Antibody Fv design against an Actinomycetes DUF5753 domain-containing protein

The site on this DUF5753 domain-containing protein from Actinomycetes poses a problem of mixed chemistry. Its strands and loops expose valine, isoleucine and proline among arginines and acidic residues, so a binder has to cover nonpolar surface without leaving buried charges unpaired. The binder here is an antibody Fv. All structures and binding effects described come from computation, not from measurement.

Target sequence: MGPAGEFHLLVAALRADRADVESYSRVLSETLGDALPPGMVEIDRRRSFADRVAGRTGQPIEVRVSTPHQLLVLTAARSGGVTAEIRQVVRGVVISRREAGVEEWVTVLAEELQALASRDAKAREALSRLLGG

Starting design: VH: QVQLVQSGAEVKKPGASVKVSCKASGYNITKSAINWMRQAPGQGLEWMGWIIPLFDRTTYADKFQGRVTFTLDTSISTAYMELSRLRSDDTAVYYCARNDDPNKTEPNGIGIWGQGTLVTVSS VL: DVVMTQSPLSLPVTLGQPASISCRSSQSVKTEYGIDTLHWYLQKPGQSPQLLIYLASNRFSGVPDRFSGSGSGTDFTLKISRVEAEDVGVYYCMQLGEDYDTFGQGTKLEIK

This is the structural model for those sequences.
């Protein structure tokens, strides 16, 4: 299977079962998190009093993925789904932002991960695990 | 409150080295550039370069290539600039600067500057 | 390399009158996303530079609305609608490049 086929598999592997922050945070943190550079994936959570008493980590409300030129954001929507946003950055300075569809957001993430893997061993390792390699 | 606090003034002889520290509070220093600038007495601002630890990214201005080194100690949120083989024309106030919190939703600029560190090079 | 050229270099102004400072770049500062990465700073006597305007036209937090920025591509202008005594200092434009930053020479604003 050539590079184009591997890209499609990567996109599919990054797509969560449900379009919500919890499902995407699980895919990113459980599948990729340990092998990626520290600080690349960040998850904000809301902990209720009941969560704190039970020792639960709380409900994920936002996922942020930092890449060299973009910040990729999924935020919980009031409707129960997600709002996907792509921000352009210059060395941490946000210069623009736009809403995107979730499918576009996942595609951009896959492109950034593939590009990172070409030059970063931890990222290459994470993608290899995700694809069954 | 985001704040950058620099080390105190230094007096050095030609040929020596100087290391200026820049301690950050109130933000994560791994994702945004720490920029270094200097300003000689009576002169304009001069950019020296930047460093970001995420993805090991660093750039030095051509003028300083080979004489300057930027480092970070993320455990104490402190950036360092070391300039070697000092000359009298390296006498300047040295500044560190960075953008506001990169996780904010609004576009922003490089708005947080340290107070400056005077380095005097004299024989 | 991008060169930033400011004019005038010295700007004496009467209190309460408007002031205008020009910044020209040798190359367009517009990114591939259509955003001009041009910033304006004020350095008051004895102080660190402070950000006034980012990305050509956006006022930084706490900056009075008498300051405004405009322009695109290679030509940019900072305007002060009514100069106050606290506006004295040196104004710099700065280009935020992909890998490097470039400052203009500075414009010294004085009250006459």
């Amino acid at each position: 299977m050539g590079p184009a086929g591997e890209f499609h598999l990567l996109v599919a592997a990054l797509r969560a079962d449900r379009a919500d922050v919890e499902s995407y945070s699980r895919v990113l943190s459980e599948t990729l998190g340990d092998a990626l550079p520290p600080g690349m994936v960040e998850i904000d959570r809301r902990r209720s009093f009941a969560d704190r008493v039970a020792g639960r980590t709380g409900q994920p409300i936002e996922v942020r993925v930092s890449t060299p030129h973009q910040l990729l954001v999924l935020t919980a929507a009031r409707s129960g789904g997600v709002t996907a946003e792509i921000r352009q950055v210059v060395r941490g300075v946000v210069i623009s932002r736009r809403e995107a569809g979730v499918e576009e957001w996942v595609t951009v993430l896959a492109e950034e991960l593939q590009a990172l893997a070409s030059r970063d061993a931890k990222a290459r390792e994470a993608l290899s695990r995700l694809l069954g390699g | 409150q985001v704040q950058l606090v620099q080390s105190g003034a230094e007096v050095k002889k030609p040929g020596a080295s100087v290391k200026v520290s820049c301690k950050a509070s109130g933000y994560n220093i791994t994702k945004s550039a720490i920029n270094w600038m200097r300003q000689a007495p009576g002169q304009g601002l001069e950019w020296m370069g930047w460093i970001i630890p995420l993805f090991d990214r660093t750039t030095y201005a051509d003028k300083f290539q080979g004489r300057v080194t930027f480092t970070l100690d993320t455990s104490i949120s402190t950036a360092y600039m070391e300039l070697s083989r000092l000359r009298s024309d390296d006498t300047a106030v040295y500044y560190c600067a960075r953008n506001d919190d990169p996780n904010k939703t609004e576009p922003n600029g490089i708005g947080i500057w340290g107070q400056g560190t005077l380095v005097t090079v004299s024989s | 390399d991008v060169v930033m050229t400011q004019s005038p270099l010295s700007l004496p102004v009467t209190l309460g009158q408007p002031a205008s400072i020009s910044c020209r770049s040798s190359q367009s500062v517009k990114t591939e996303y259509g955003i001009d990465t041009l910033h304006w700073y004020l350095q008051k006597p004895g102080q660190s530079p402070q950000l006034l305007i980012y990305l050509a036209s956006n006022r930084f937090s706490g900056v009075p609305d008498r300051f405004s920025g405009s322009g695109s591509g290679t030509d940019f202008t900072l305007k002060i609608s009514r100069v106050e005594a606290e506006d004295v200092g040196v104004y710099y434009c700065m280009q935020l490049g992909e890998d490097y930053d470039t400052f203009g020479q500075g414009t010294k604003l004085e009250i006459k």

Residues are numbered sequentially along each chain, without an antibody numbering scheme. In the starting model, target Arg91 lies against heavy-chain Ala33, Trp50 and Ile52 and forms a salt bridge with light-chain Asp101. Light-chain Thr31, Ile35 and Leu55 cover target Ile95. Each step mutates the incumbent, meaning the best design so far, and is judged against it.

Step 1. Leucine in place of heavy-chain Pro107 is predicted to make the Fv bind the target far worse. The proline sits in CDR-H3 and only grazes target Val94 and Arg97. The leucine variant cannot be placed with confidence, so its contacts are unknown. Because proline restricts the backbone, its value may lie in shaping the loop, something a flexible leucine would not do. The starting design remains the incumbent.

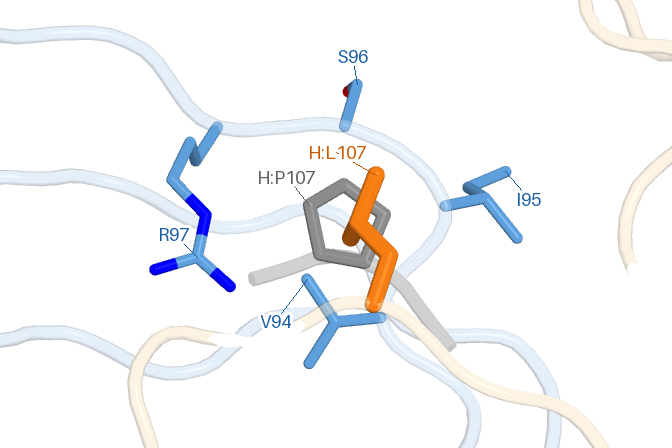
Leucine in place of heavy-chain Pro107, with the old side chain in gray, the new one in orange, and target Val94, Ile95, Ser96 and Arg97 in blue. In every panel, a dashed line is a polar contact in that particular model; only those that persist from model to model count as bonds in the text.

Step 2. With aspartate in place of heavy-chain Thr105, predicted affinity toward the target drops. This CDR-H3 threonine hydrogen-bonds to target Arg97 through its backbone, and the aspartate variant yields no reliable model of the complex. An acid near an arginine looks attractive, but the loop already carries heavy-chain Asp100, Asp101 and Glu106, and further negative charge may disturb it. Threonine stays.

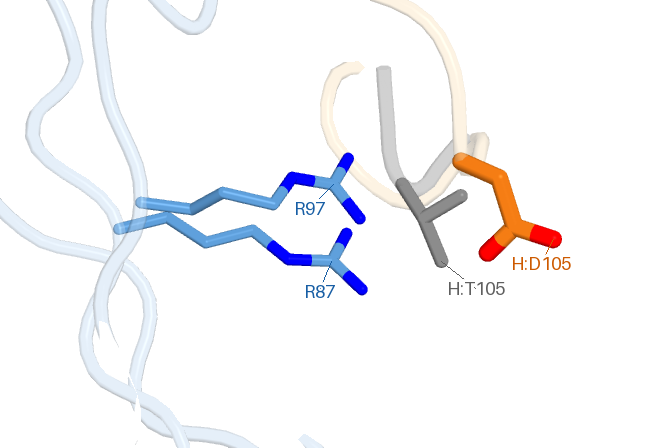
Aspartate in place of heavy-chain Thr105, with target Arg87 and Arg97.

Step 3. The mutation to glutamate in place of heavy-chain Thr105 compromises predicted affinity for the target. Glutamate keeps the backbone hydrogen bond to target Arg97 but adds no salt bridge, while elsewhere heavy-chain Lys31 loses its hydrogen bond to target Ser66. Acids of both lengths fare worse, which suggests that the trouble is the charge, or the loss of threonine's branched shape, more than reach. The mutation is dropped.

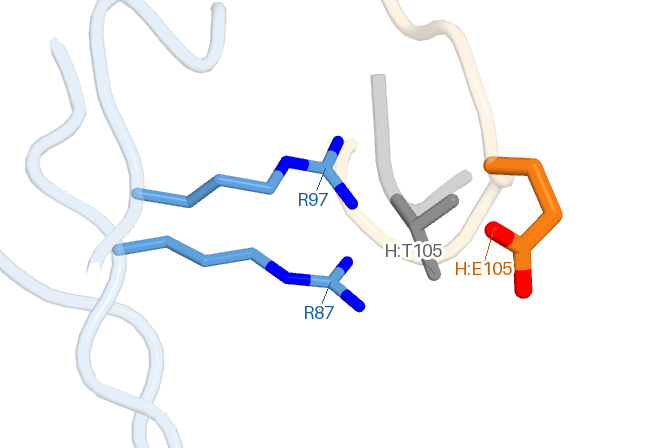
Glutamate in place of heavy-chain Thr105, with target Arg87 and Arg97.

Step 4. The variant with arginine in place of heavy-chain Asn99 is predicted to bind much less tightly than the incumbent. The asparagine, at the base of CDR-H3, rests against target Val93, and no dependable placement emerges for the arginine. A long, charged side chain plausibly fits poorly beside a valine and near the positive charge of target Arg91. Asparagine is retained.

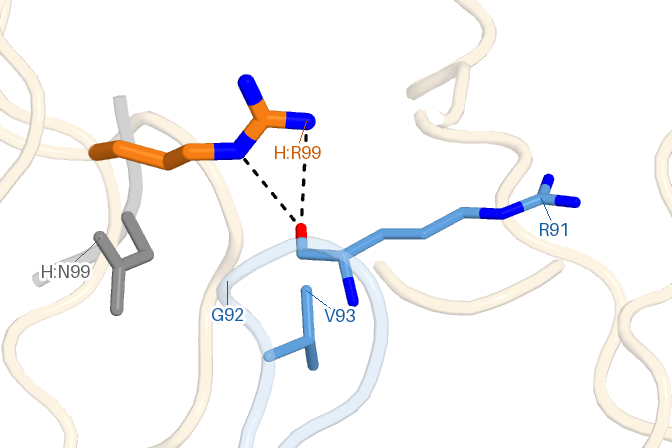
Arginine in place of heavy-chain Asn99, with target Arg91, Gly92 and Val93.

Step 5. For isoleucine in place of heavy-chain Phe55, computed binding is greatly weakened relative to the incumbent. This CDR-H2 ring lies on a largely nonpolar patch formed by target Pro37, Met40, Thr67, Pro68 and Leu116. The isoleucine variant has no trustworthy bound geometry. Isoleucine is also hydrophobic, but its smaller, branched side chain probably cannot span the patch as a flat ring does. Phenylalanine stays.

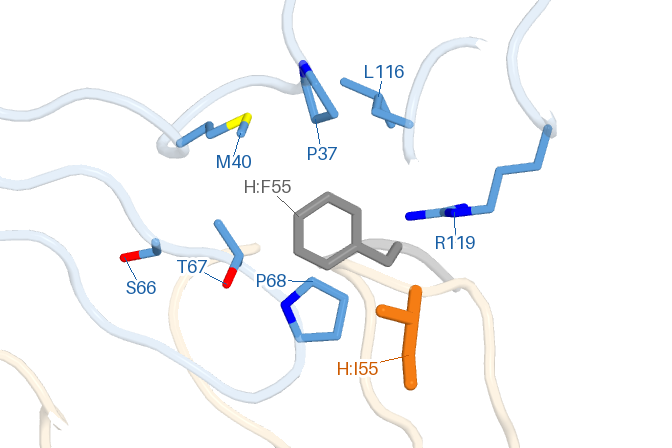
Isoleucine in place of heavy-chain Phe55, with target residues including Pro37, Met40, Thr67, Pro68 and Leu116.

Step 6. The variant with isoleucine in place of heavy-chain Lys31 is expected to bind about as strongly as the incumbent. The CDR-H1 lysine makes a salt bridge with target Glu42 and a hydrogen bond to Ser66, but it also sits near the like charge of target Arg64. Isoleucine merely brushes target Gly39, Glu42 and Ser66. The lost attraction and the relieved repulsion may roughly cancel. The incumbent keeps its lysine.

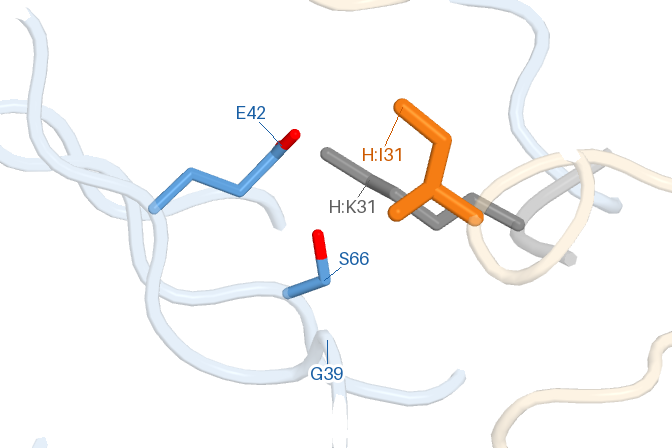
Isoleucine in place of heavy-chain Lys31, with target Gly39, Glu42 and Ser66.

Step 7. Tyrosine in place of heavy-chain Phe55 is predicted to make the Fv bind far worse. Tyrosine preserves the ring that covers the patch around target Pro37 and Leu116, yet the variant finds no convincing position. Its added hydroxyl may crowd the patch or be buried without a partner. Taken with step 5, this suggests a need for both the shape and the nonpolar character of phenylalanine, which is kept.

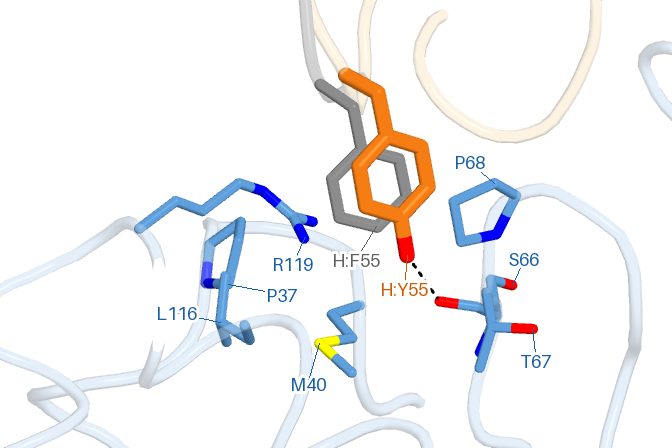
Tyrosine in place of heavy-chain Phe55, with target residues including Pro37, Met40, Thr67, Pro68 and Leu116.

Step 8. As a result of putting lysine in place of light-chain Gly97, much predicted affinity is lost. This CDR-L3 glycine hydrogen-bonds through its backbone to target Arg91, and the lysine variant's contacts cannot be read with confidence. Glycine takes little room and allows unusual backbone angles, so adding a side chain may distort the loop that presents this bond. The incumbent stands.

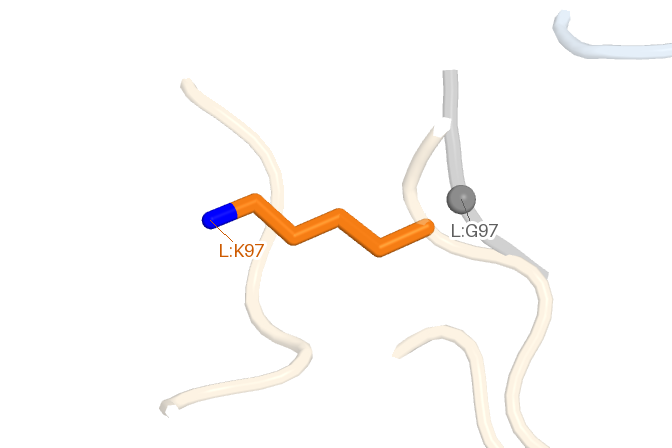
Lysine in place of light-chain Gly97, with no target residue near enough to be drawn.

Step 9. The mutation to tyrosine in place of light-chain Gly97 severely compromises modelled affinity. Again the bound arrangement is uncertain, and with it the fate of the backbone bond to target Arg91. A neutral aromatic residue fares as poorly as a cation, which points to bulk or backbone geometry more than charge. Glycine is retained.

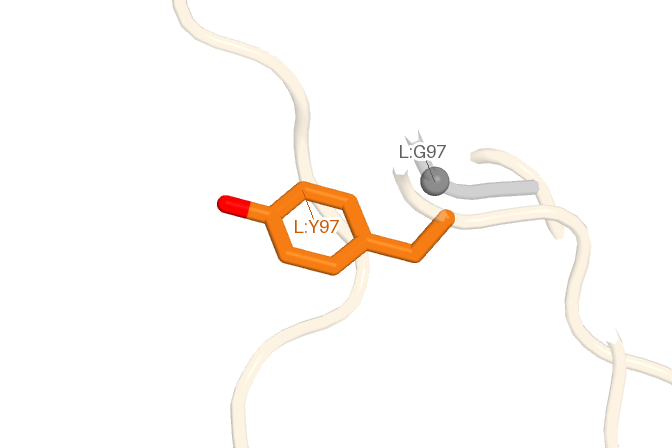
Tyrosine in place of light-chain Gly97, with no target residue within drawing range.

Step 10. The variant with tryptophan in place of heavy-chain Ile52 is predicted to bind more tightly than the incumbent. In CDR-H2, isoleucine lies against target Arg91 alone, whereas tryptophan also reaches Pro68 and Gly92. The broad indole suits stacking against proline and arginine, and this wider coverage probably explains the gain. The surroundings shift too: heavy-chain Asn35 gains a hydrogen bond to target Arg91, and heavy-chain Arg57 comes near the like charge of target Arg119. Heavy-chain Lys31 loses its bond to target Ser66, and heavy-chain Ala33 and Asn99 lose their packing against target Arg91 and Val93, respectively. This variant becomes the incumbent.

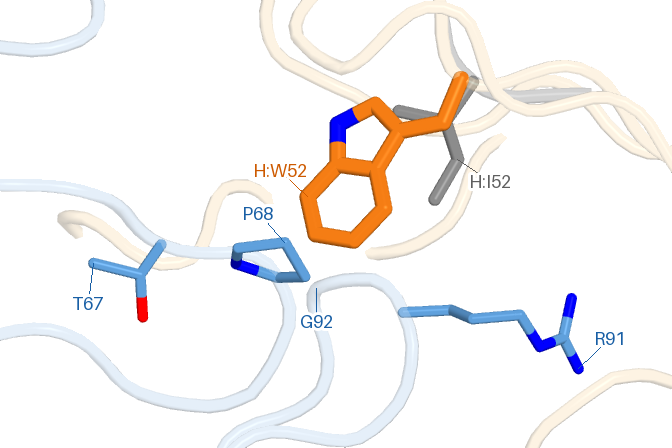
Tryptophan in place of heavy-chain Ile52, with target Thr67, Pro68, Arg91 and Gly92.

Step 11. For glutamate in place of heavy-chain Arg57, computed binding is essentially unchanged relative to the incumbent. The CDR-H2 arginine lies against target Arg119 despite their like charges. Glutamate turns this pairing into a salt bridge, and heavy-chain Asn99 regains its contact with target Val93. These contacts do not explain the lack of benefit, although the cost of shedding water often offsets a surface salt bridge. Arginine stays.

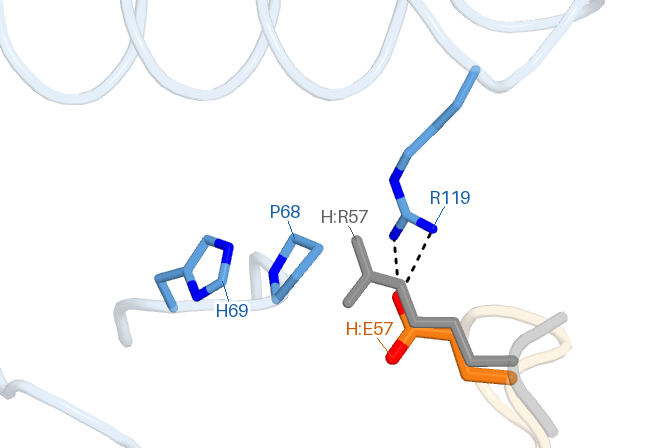
Glutamate in place of heavy-chain Arg57, with target Pro68, His69 and Arg119.

Step 12. The variant with histidine in place of heavy-chain Lys31 and tryptophan in place of light-chain Gly97 is expected to bind far less strongly. Histidine stays against target Glu42, trading the salt bridge for a hydrogen bond. Tryptophan loses glycine's backbone bond to target Arg91 and makes no lasting contact of its own. Among other shifts, heavy-chain Asn35 releases target Arg91 and light-chain Leu96 leaves target Val90, while heavy-chain Pro102 gains a backbone bond to target Arg87. Steps 8 and 9 make tryptophan the likelier cause, but neither mutation is tested alone. Both are discarded.

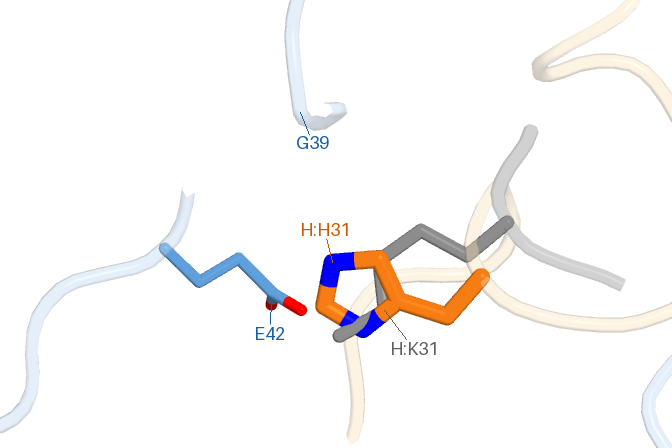
Histidine in place of heavy-chain Lys31, with target Gly39 and Glu42.

Step 13. Aspartate in place of light-chain Glu98 makes no appreciable difference to predicted binding. In the incumbent, this CDR-L3 glutamate only skims target His69, Val90 and Arg91, and the shorter aspartate skims Arg91 alone. With the charge preserved and little contact at stake, side-chain length seems to matter little. Glutamate is kept.

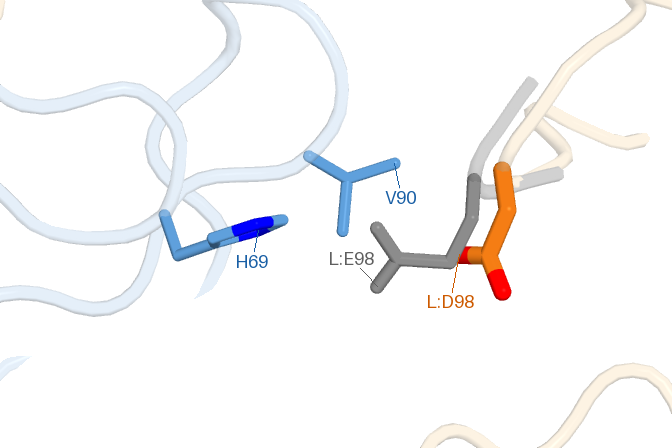
Aspartate in place of light-chain Glu98, with target His69 and Val90.

Step 14. With arginine in place of heavy-chain Asn103 and tyrosine in place of light-chain Leu96, predicted affinity toward the target is gained. The CDR-H3 asparagine has glancing contact with target Glu42, Arg64, Leu71 and Arg87, and the arginine in this model just brushes Arg87. In CDR-L3, tyrosine keeps leucine's packing against target Val90 and Val93, extends it to Arg91, and hydrogen-bonds to the Val90 backbone. CDR-H1 also engages further: heavy-chain Lys31 bonds to the backbone of target Gly39, heavy-chain Ser32 meets target Gly92, and heavy-chain Ala33 pairs its backbone with that of target Arg91. Tyrosine shows the richer contacts, but the gain cannot be assigned to either mutation alone. Both enter the incumbent.

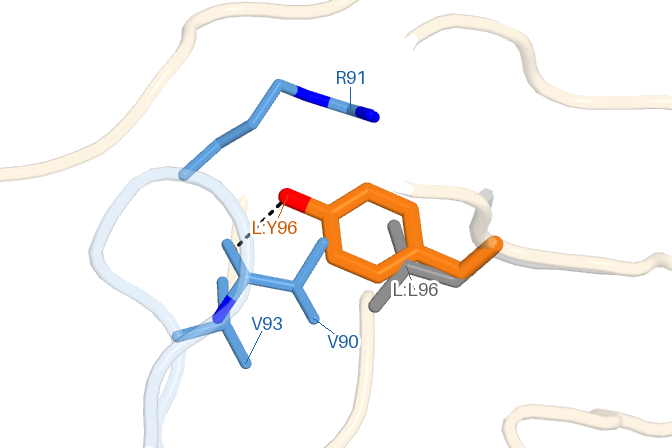
Tyrosine in place of light-chain Leu96, with target Val90, Arg91 and Val93.

Step 15. The mutation to glycine in place of heavy-chain Lys104 boosts predicted affinity for the target. Both residues hydrogen-bond to target Arg87 through the CDR-H3 backbone. Elsewhere, heavy-chain Lys31 loses its bond to target Gly39 and comes near target Arg64, so the contact changes do not explain the gain. Glycine may let the loop settle more easily, or it may help by removing a positive charge from an arginine-rich neighbourhood. The mutation is carried forward.

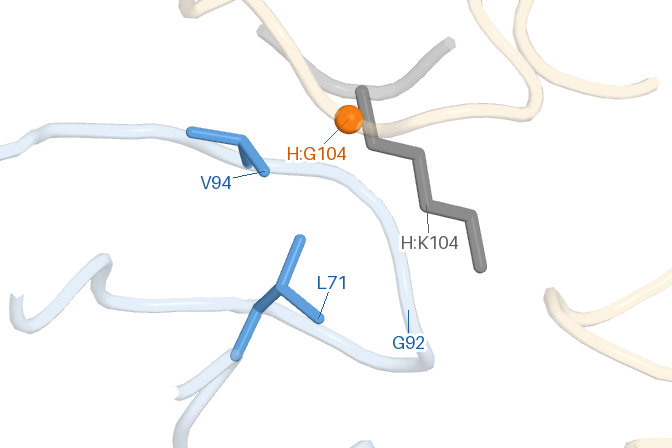
Glycine in place of heavy-chain Lys104, with target Leu71, Gly92 and Val94.

The best design overall carries heavy-chain Trp52, Arg103 and Gly104 together with light-chain Tyr96. It is predicted to bind far better than the starting design, and its interface is modelled with confidence. In this model heavy-chain Arg103 forms salt bridges with target Asp44 and Glu62, although it also lies near target Arg64.

Final design: VH: QVQLVQSGAEVKKPGASVKVSCKASGYNITKSAINWMRQAPGQGLEWMGWIWPLFDRTTYADKFQGRVTFTLDTSISTAYMELSRLRSDDTAVYYCARNDDPRGTEPNGIGIWGQGTLVTVSS VL: DVVMTQSPLSLPVTLGQPASISCRSSQSVKTEYGIDTLHWYLQKPGQSPQLLIYLASNRFSGVPDRFSGSGSGTDFTLKISRVEAEDVGVYYCMQYGEDYDTFGQGTKLEIK

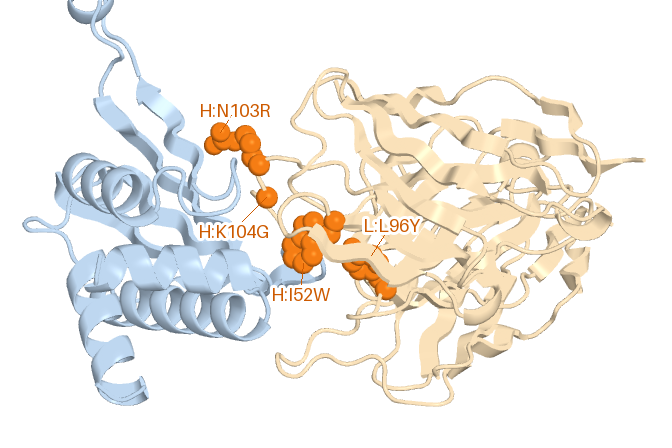
The whole final complex, with the target in pale blue, the binder in pale orange, and the side chains that differ from the start as orange spheres.

The predictions favor a binder that encloses target Arg91 and its neighbours with aromatic side chains and polar partners. Heavy-chain Trp50 and Trp52 and light-chain Tyr96 supply the rings, while heavy-chain Asn35 and light-chain Asp101 supply a hydrogen bond and a countercharge. Nonpolar cover extends the interface, with heavy-chain Phe55 on the patch around target Pro37 and Leu116, and heavy-chain Pro107 and light-chain Ile35 and Leu55 on target Ile95. Glycine is favored at light-chain 97 and heavy-chain 104, where the backbone makes the contact.

The predictions disfavor large side chains at light-chain 97 and, in the heavy chain, arginine at 99, acids at 105, leucine at 107, and isoleucine or tyrosine at 55. The single mutations tried at heavy-chain 31 and 57 and light-chain 98 change little, so close fit around the Arg91 loop and the nonpolar patches appears to count for more than an extra salt bridge at the rim.